Biochemist: How does the starting design sit on its target? It is an 85-residue minibinder against NusG, a transcription termination/antitermination protein from Roseobacteraceae.

The target sequence, possibly a single domain, is: MNERVSPDVFRTTLSLNRINGGRNSDAISGSENWFVAQLRPNGRLLAESNLVRQGYKSFCPSRLETLRVRGRHKTEPRPLFPGYLFVQFDPKLPGWQAINSTRGVAQLVLNNSQNPRPLPVPFMAGLLARCDRHGLFIPNDEFADGDRIRVLSGPFANILATVERLDTNARLEVLISLMGRDVRTTVPRGIVQRLGSRPSG

The starting binder is: EDEEDDEDLDLDPDELGLSDAELKEFYEQIMELFKFMIELLEEGLAKNKDPKERKRLARTIAKFKRRRRMFIRNYKEALEKRRRR

The predicted pose of the binder on its target:
């Protein structure tokens, strides 16, 4: 049985969903007008693809899961909310009801099928902020892929680095620039300091 | 009920590599989503007068409450596995 989603395919799909504008969207990719779609079995990639073609933004927050395969650890992205997908649309514009018949989508989760209320903005803002730009959830410490950090102690003390991947064992995989070369290494989360609340540029 | 669109989460902490704090935070996020979705639907049910919509909302609420119970069960099973180690 092949794996459901490889990290490369999943990461590419997440990037497309985060970058694509919705046909009902303003220029703002904010926390407003998000709804939940229940997916059909194994329908996430199909739903995401079809929603993009219809011009809707979607968001599938995920976490890295480390599995043991043939005595090795393999890290794969898995949805935080299996079977669900967040979709952004303006309910006051026509056309969004077609999402319910989109291939891969079982139904939207709506309080009112004609005039739905979106998810609370504070919840969506928090969820979006907890995920990096690829949709990967960052538990406990708000570090994201691409964050600039300073190492506070150890052999790399006072060296600036960039977070490349969140390790599931309280460690960060970082890219450190030393003498004009980039070096990938891991450091404990407890000895790093984030240099800003958002990625610079 | 024979549904696979929301598979039980396989929360074996030793296979996932999550700390206890990370596992707890993961479940708190899922529970918060279910809380908001159920509250949203219950508000809709309280305000909606159309019998057809009320039935749809009630059915959807029951479905989400069942799935919430399943996630809670999976979390408890993961905690028990950690204690038996």

Structural biologist: All structures and binding effects here are predicted by a model, and none is measured at the bench. The binder's first helix lays Leu33 against the target's Phe81, Phe86 and Phe123, and Phe36 against Pro120 and Phe123, while its Glu43 pairs with target Arg117. The second helix meets target Tyr84 and the loop from Val109 to Ser113. This design is our reference until a variant outranks it.

Biochemist: What does arginine 56 to isoleucine do in the second helix?

Structural biologist: It is predicted to be deleterious. Arg56 hydrogen-bonds to the backbone of target Leu110, which an isoleucine side chain cannot do. The variant has no reliable placement, so blaming that bond is an inference.

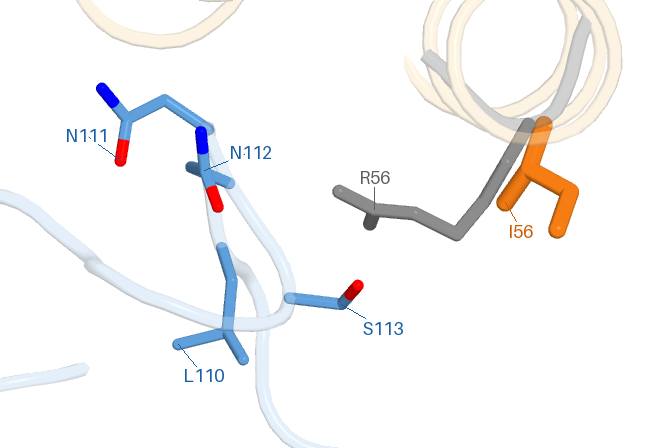
Arginine 56 (gray) to isoleucine (orange), overlaid on the reference pose, with target Leu110, Asn111, Asn112 and Ser113 in blue. Dashes in these pictures mark polar contacts in a single prediction; a bond that most other predictions lack is treated as absent in the text.

Biochemist: And glutamate 43 to tryptophan, in the first helix?

Structural biologist: That comes out far behind in the prediction. Glu43 forms a salt bridge with target Arg117, and with tryptophan the model cannot place the binder confidently. A bulky, neutral ring is probably a poor substitute for the charge.

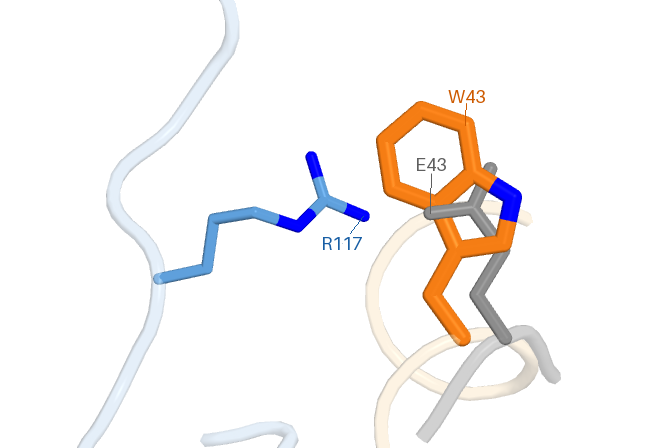
Glutamate 43 to tryptophan, overlaid on the reference pose beside target Arg117.

Biochemist: What about phenylalanine 36 to methionine, on the same helix?

Structural biologist: The design is much less likely to bind, by the model, and its pose is uncertain. Phe36 rests against target Pro120 and Phe123. Methionine is also hydrophobic, but may lack the rigid, flat face that suits those rings.

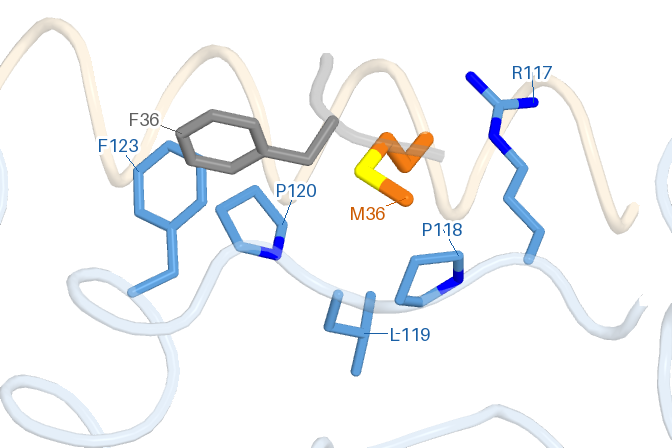
Phenylalanine 36 to methionine, with target Arg117 through Pro120 and Phe123.

Biochemist: How does phenylalanine 36 to valine compare?

Structural biologist: It also falls far behind the reference in the prediction, with no dependable pose. Valine is probably too short to cover target Pro120 and Phe123, and its branching near the backbone tends to disfavor helices.

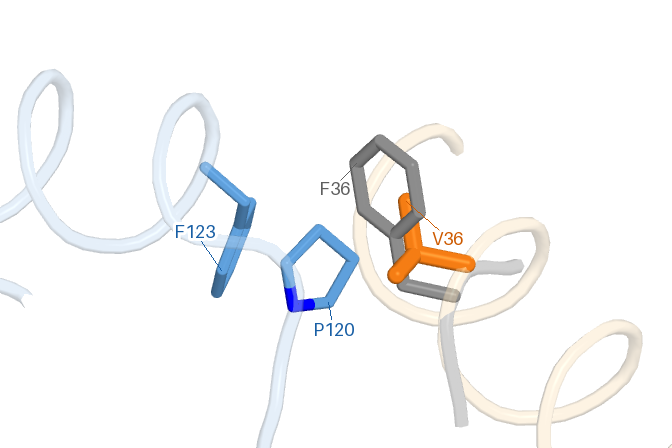
Phenylalanine 36 to valine, overlaid on the reference pose beside target Pro120 and Phe123.

Biochemist: What happens with leucine 57 to tyrosine, in the second helix?

Structural biologist: This mutation is predicted to be strongly deleterious. Leu57 nestles against target Asn111, and the larger ring may not fit beside that loop. With no convincing arrangement for the variant, crowding remains a guess.

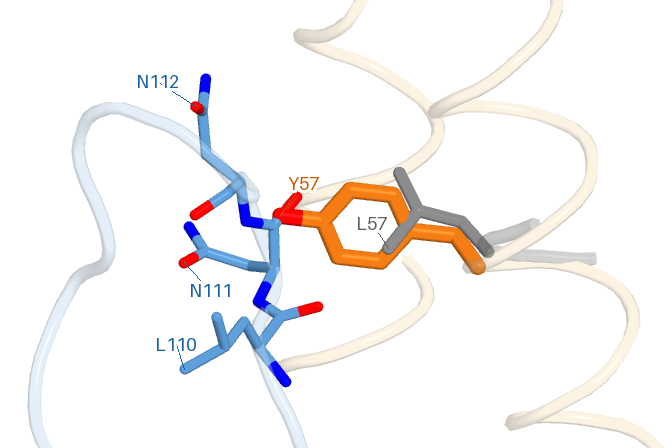
Leucine 57 to tyrosine, overlaid on the reference pose beside target Leu110, Asn111 and Asn112.

Biochemist: And phenylalanine 36 to leucine?

Structural biologist: The modelled interface deteriorates sharply, leaving the binder's position unresolved. Leucine is hydrophobic and comfortable in a helix, so those properties alone seem insufficient against target Pro120 and Phe123.

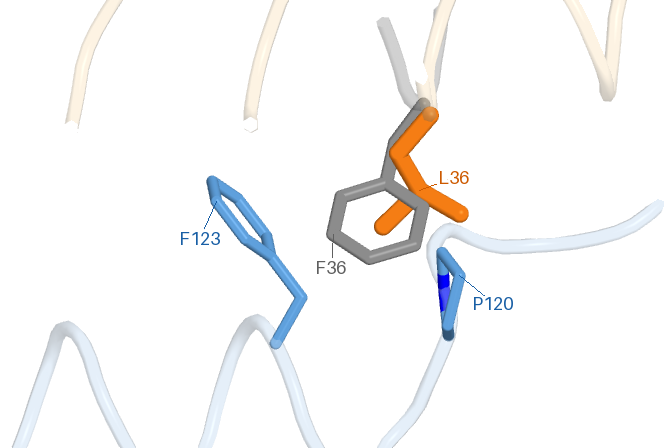
Phenylalanine 36 to leucine, overlaid on the reference pose beside target Pro120 and Phe123.

Biochemist: What does glutamate 15 to serine do in the binder's opening loop?

Structural biologist: It is predicted to be neutral, so the starting design remains the reference. Glu15 only grazes target Thr66, and serine finds no consistent partner. The pose shifts and binder Leu16 leaves target Arg63, apparently at little cost.

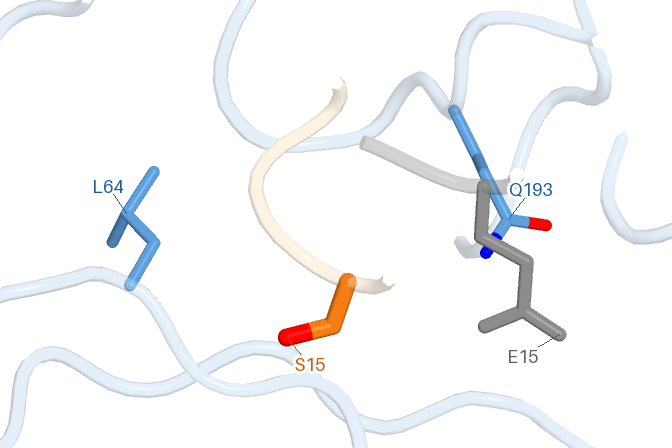
Glutamate 15 to serine near target Leu64 and Gln193, with the old binder overlaid on the new pose.

Biochemist: How about threonine 60 to serine, in the second helix?

Structural biologist: That comes out ahead in the prediction and becomes the reference. Thr60 brushes target Val109, whereas serine lightly touches Gln107. The binder shifts, and its Leu11 now meets target Pro82. Removing a methyl group may let the helix settle differently, though such faint local contacts hardly explain the gain.

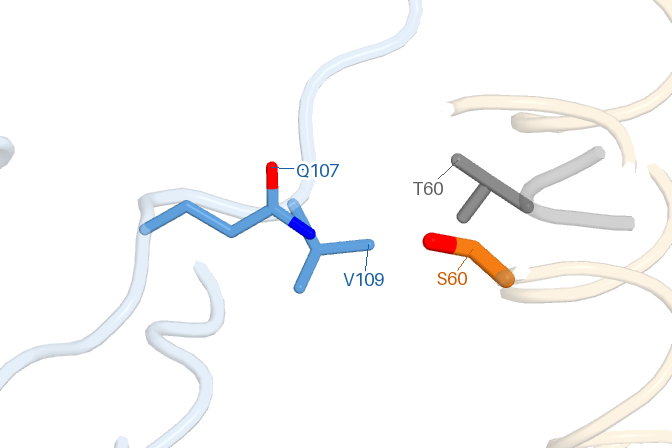
Threonine 60 to serine, with target Gln107 and Val109.

Biochemist: With Ser60 carried forward, what does leucine 40 to tyrosine do?

Structural biologist: The modelled interface rates about the same, so leucine stays. From the first helix, Leu40 contacts target Asn111 and Arg117. Tyrosine keeps both, hydrogen-bonds to their backbones and the Asn111 side chain, and reaches Leu110. Binder Leu57 regains contact with target Asn111, while binder Glu22 loses target Pro139. Extra contacts need not mean a better prediction.

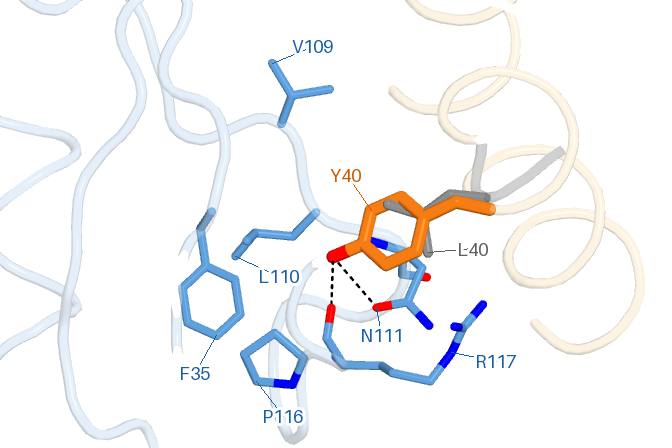
Leucine 40 to tyrosine, with target residues including Leu110, Asn111 and Arg117.

Biochemist: And phenylalanine 36 to isoleucine?

Structural biologist: By the model, that design is far less likely to bind. In this reference Phe36 leans on target Pro120, while the variant has no trustworthy pose. A branched aliphatic chain presumably cannot reproduce the ring's fit.

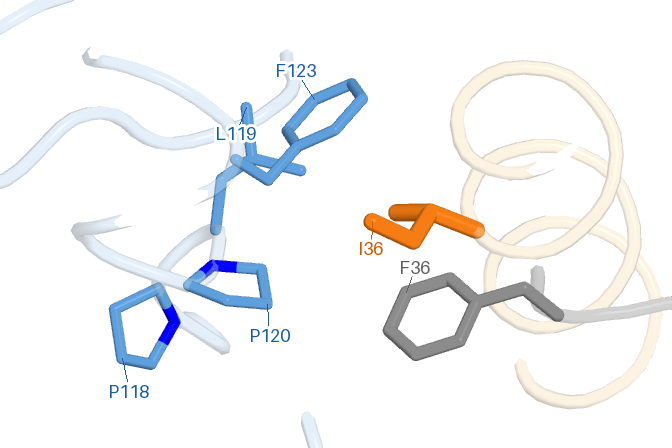
Phenylalanine 36 to isoleucine, with target Pro118, Leu119, Pro120 and Phe123.

Biochemist: What about a charge there, phenylalanine 36 to glutamate?

Structural biologist: It is predicted to be deleterious, though less severely. The binder adopts a different pose, in which Glu36 touches target Pro120 and forms a salt bridge with Arg117. That pairing may partly offset the missing ring.

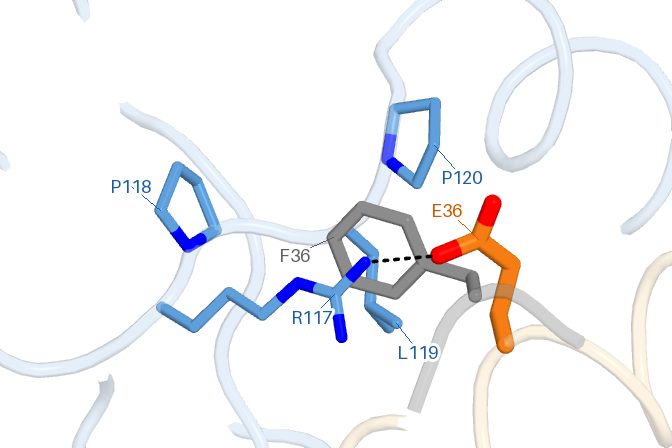
Phenylalanine 36 to glutamate, with target Arg117 through Pro120.

Biochemist: How does phenylalanine 36 to leucine fare now that Ser60 is present?

Structural biologist: Again it lands far behind in the prediction. Leucine reaches target Leu119 and Phe123 as well as Pro120, but with the binder in a different pose. Those contacts don't explain the loss; the ring may help hold the reference orientation.

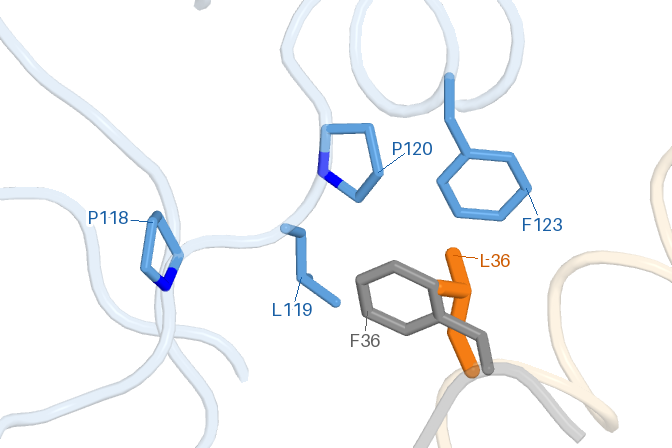
Phenylalanine 36 to leucine, with target Pro118, Leu119, Pro120 and Phe123.

Biochemist: The next step is glutamine 29 to leucine, in the first helix. What happens?

Structural biologist: The modelled interface improves, making this the reference. Gln29 only skims target Phe123, Leu127 and Arg130, whereas leucine packs against Phe123 and Leu127, plausibly a better match for their nonpolar surface. As the pose shifts, binder Arg56 gains hydrogen bonds to target Ser113 and the Leu110 backbone, and binder Leu57 settles against target Asn111.

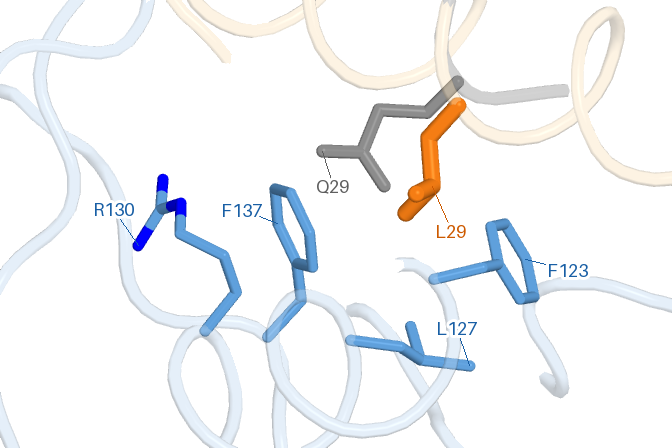
Glutamine 29 to leucine, with target Phe123, Leu127, Arg130 and Phe137.

Biochemist: Keeping Leu29 and Ser60, what about arginine 56 to threonine?

Structural biologist: The design is less likely to bind, by the model. The bonds to target Leu110 and Ser113 give way to a glancing contact with Gln107. In the shifted pose, binder Phe36 trades target Phe123 for Leu119, and binder Phe64 loses target Val109. As with isoleucine, arginine's long reach and hydrogen-bond donors seem to be missed.

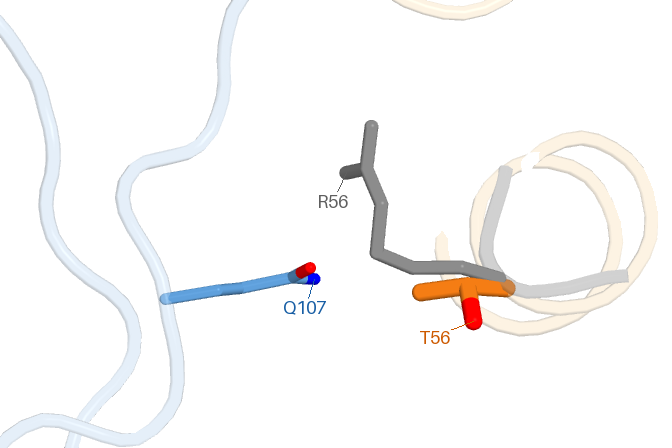
Arginine 56 to threonine near target Gln107, with the old binder overlaid on the new pose.

Biochemist: And leucine 9 to phenylalanine, in the opening loop?

Structural biologist: It comes out level in the prediction and is not kept. Leu9 touches target Pro82, and the ring adds Phe81 and Tyr84. However, the pose shifts and binder Glu25 loses its hydrogen bond to target Asn140, perhaps cancelling the added packing.

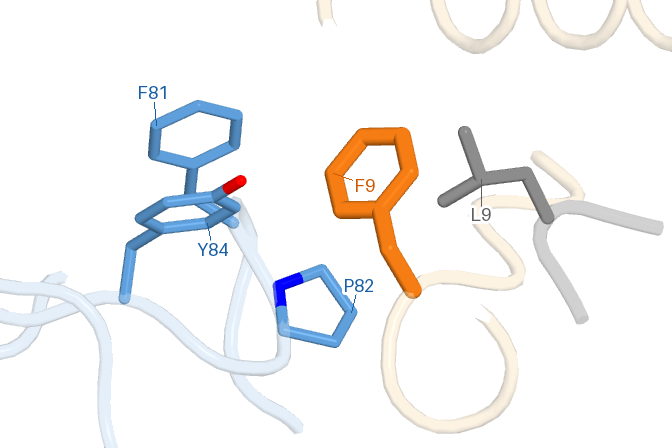
Leucine 9 to phenylalanine near target Phe81, Pro82 and Tyr84, with the old binder overlaid on the new pose.

Biochemist: What does glutamate 7 to arginine do in that loop?

Structural biologist: The charge reversal is predicted to be neutral, and the reference stands. Glu7 scarcely reaches target Arg78, and arginine makes no lasting contact, suggesting that this position contributes little.

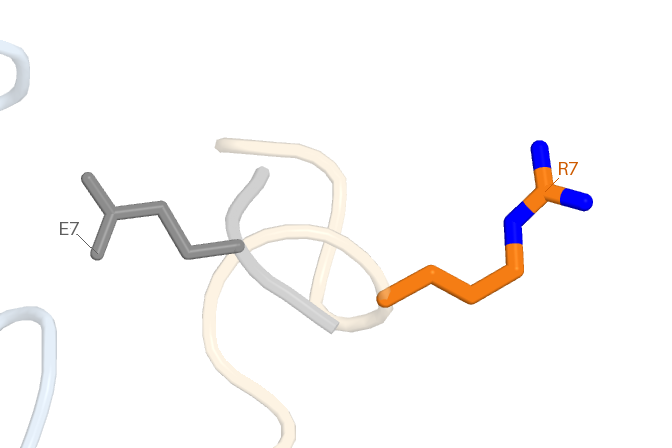
Glutamate 7 to arginine, with the old binder overlaid on the new pose and no target residue near enough to draw.

Biochemist: How about isoleucine 30 to asparagine, in the first helix?

Structural biologist: It is predicted to be beneficial and is carried forward. In the reference, Ile30 merely brushes target Leu80. Asparagine hydrogen-bonds to that residue's backbone and lies against Phe81, so its amide probably satisfies an exposed polar group in the loop. The binder shifts, bringing its Phe26 onto target Arg63 and Pro82 and its Leu29 onto Leu80. Meanwhile, binder Leu29 and Leu33 leave target Phe123, and binder Glu25 loses a hydrogen bond to target Asn140.

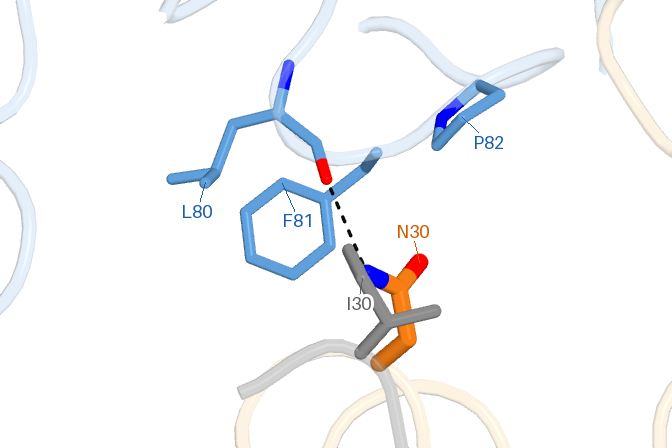
Isoleucine 30 to asparagine, with target Leu80, Phe81 and Pro82.

Biochemist: Which design is best overall?

Structural biologist: The one combining threonine 60 to serine, glutamine 29 to leucine and isoleucine 30 to asparagine. It comes out far ahead of the start in the prediction, with a confidently modelled interface.

Its sequence is: EDEEDDEDLDLDPDELGLSDAELKEFYELNMELFKFMIELLEEGLAKNKDPKERKRLARSIAKFKRRRRMFIRNYKEALEKRRRR

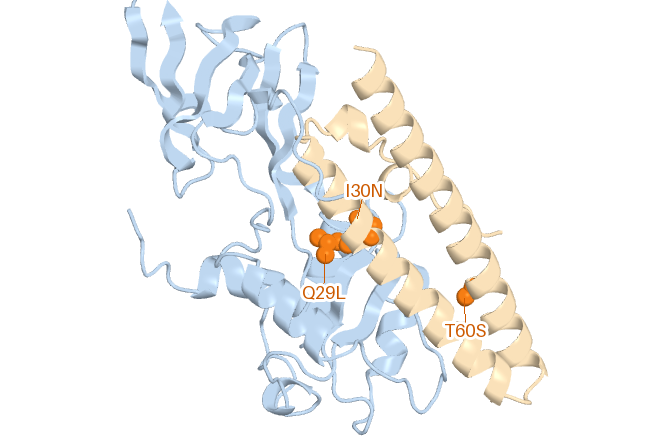
The final complex, with the target pale blue, the binder pale orange and the mutated side chains as orange spheres.

Biochemist: So what does this target want from a binder?

Structural biologist: The predictions favor a hydrophobic helical face with precisely placed polar groups. In the best design, binder Phe36 covers target Val36 and Pro118 through Pro120, and binder Leu29 meets target Leu80, Phe81 and Phe137. Binder Leu33, Met37 and Phe64 gather around target Tyr84, though no step tests them.

Among the polar positions, the predictions favor asparagine at 30 for the target's Leu80 backbone, glutamate at 43 for its Arg117, arginine at 56 for its Leu110 backbone and Ser113, and a small serine at 60, which now hydrogen-bonds to its Gln107.

They argue against replacing the ring at 36, even with another hydrophobic side chain, and against tryptophan at 43, a short side chain at 56 or tyrosine at 57. Aromatic rings at 9 or 40 and charge changes at 7 or 15 bring no predicted advantage.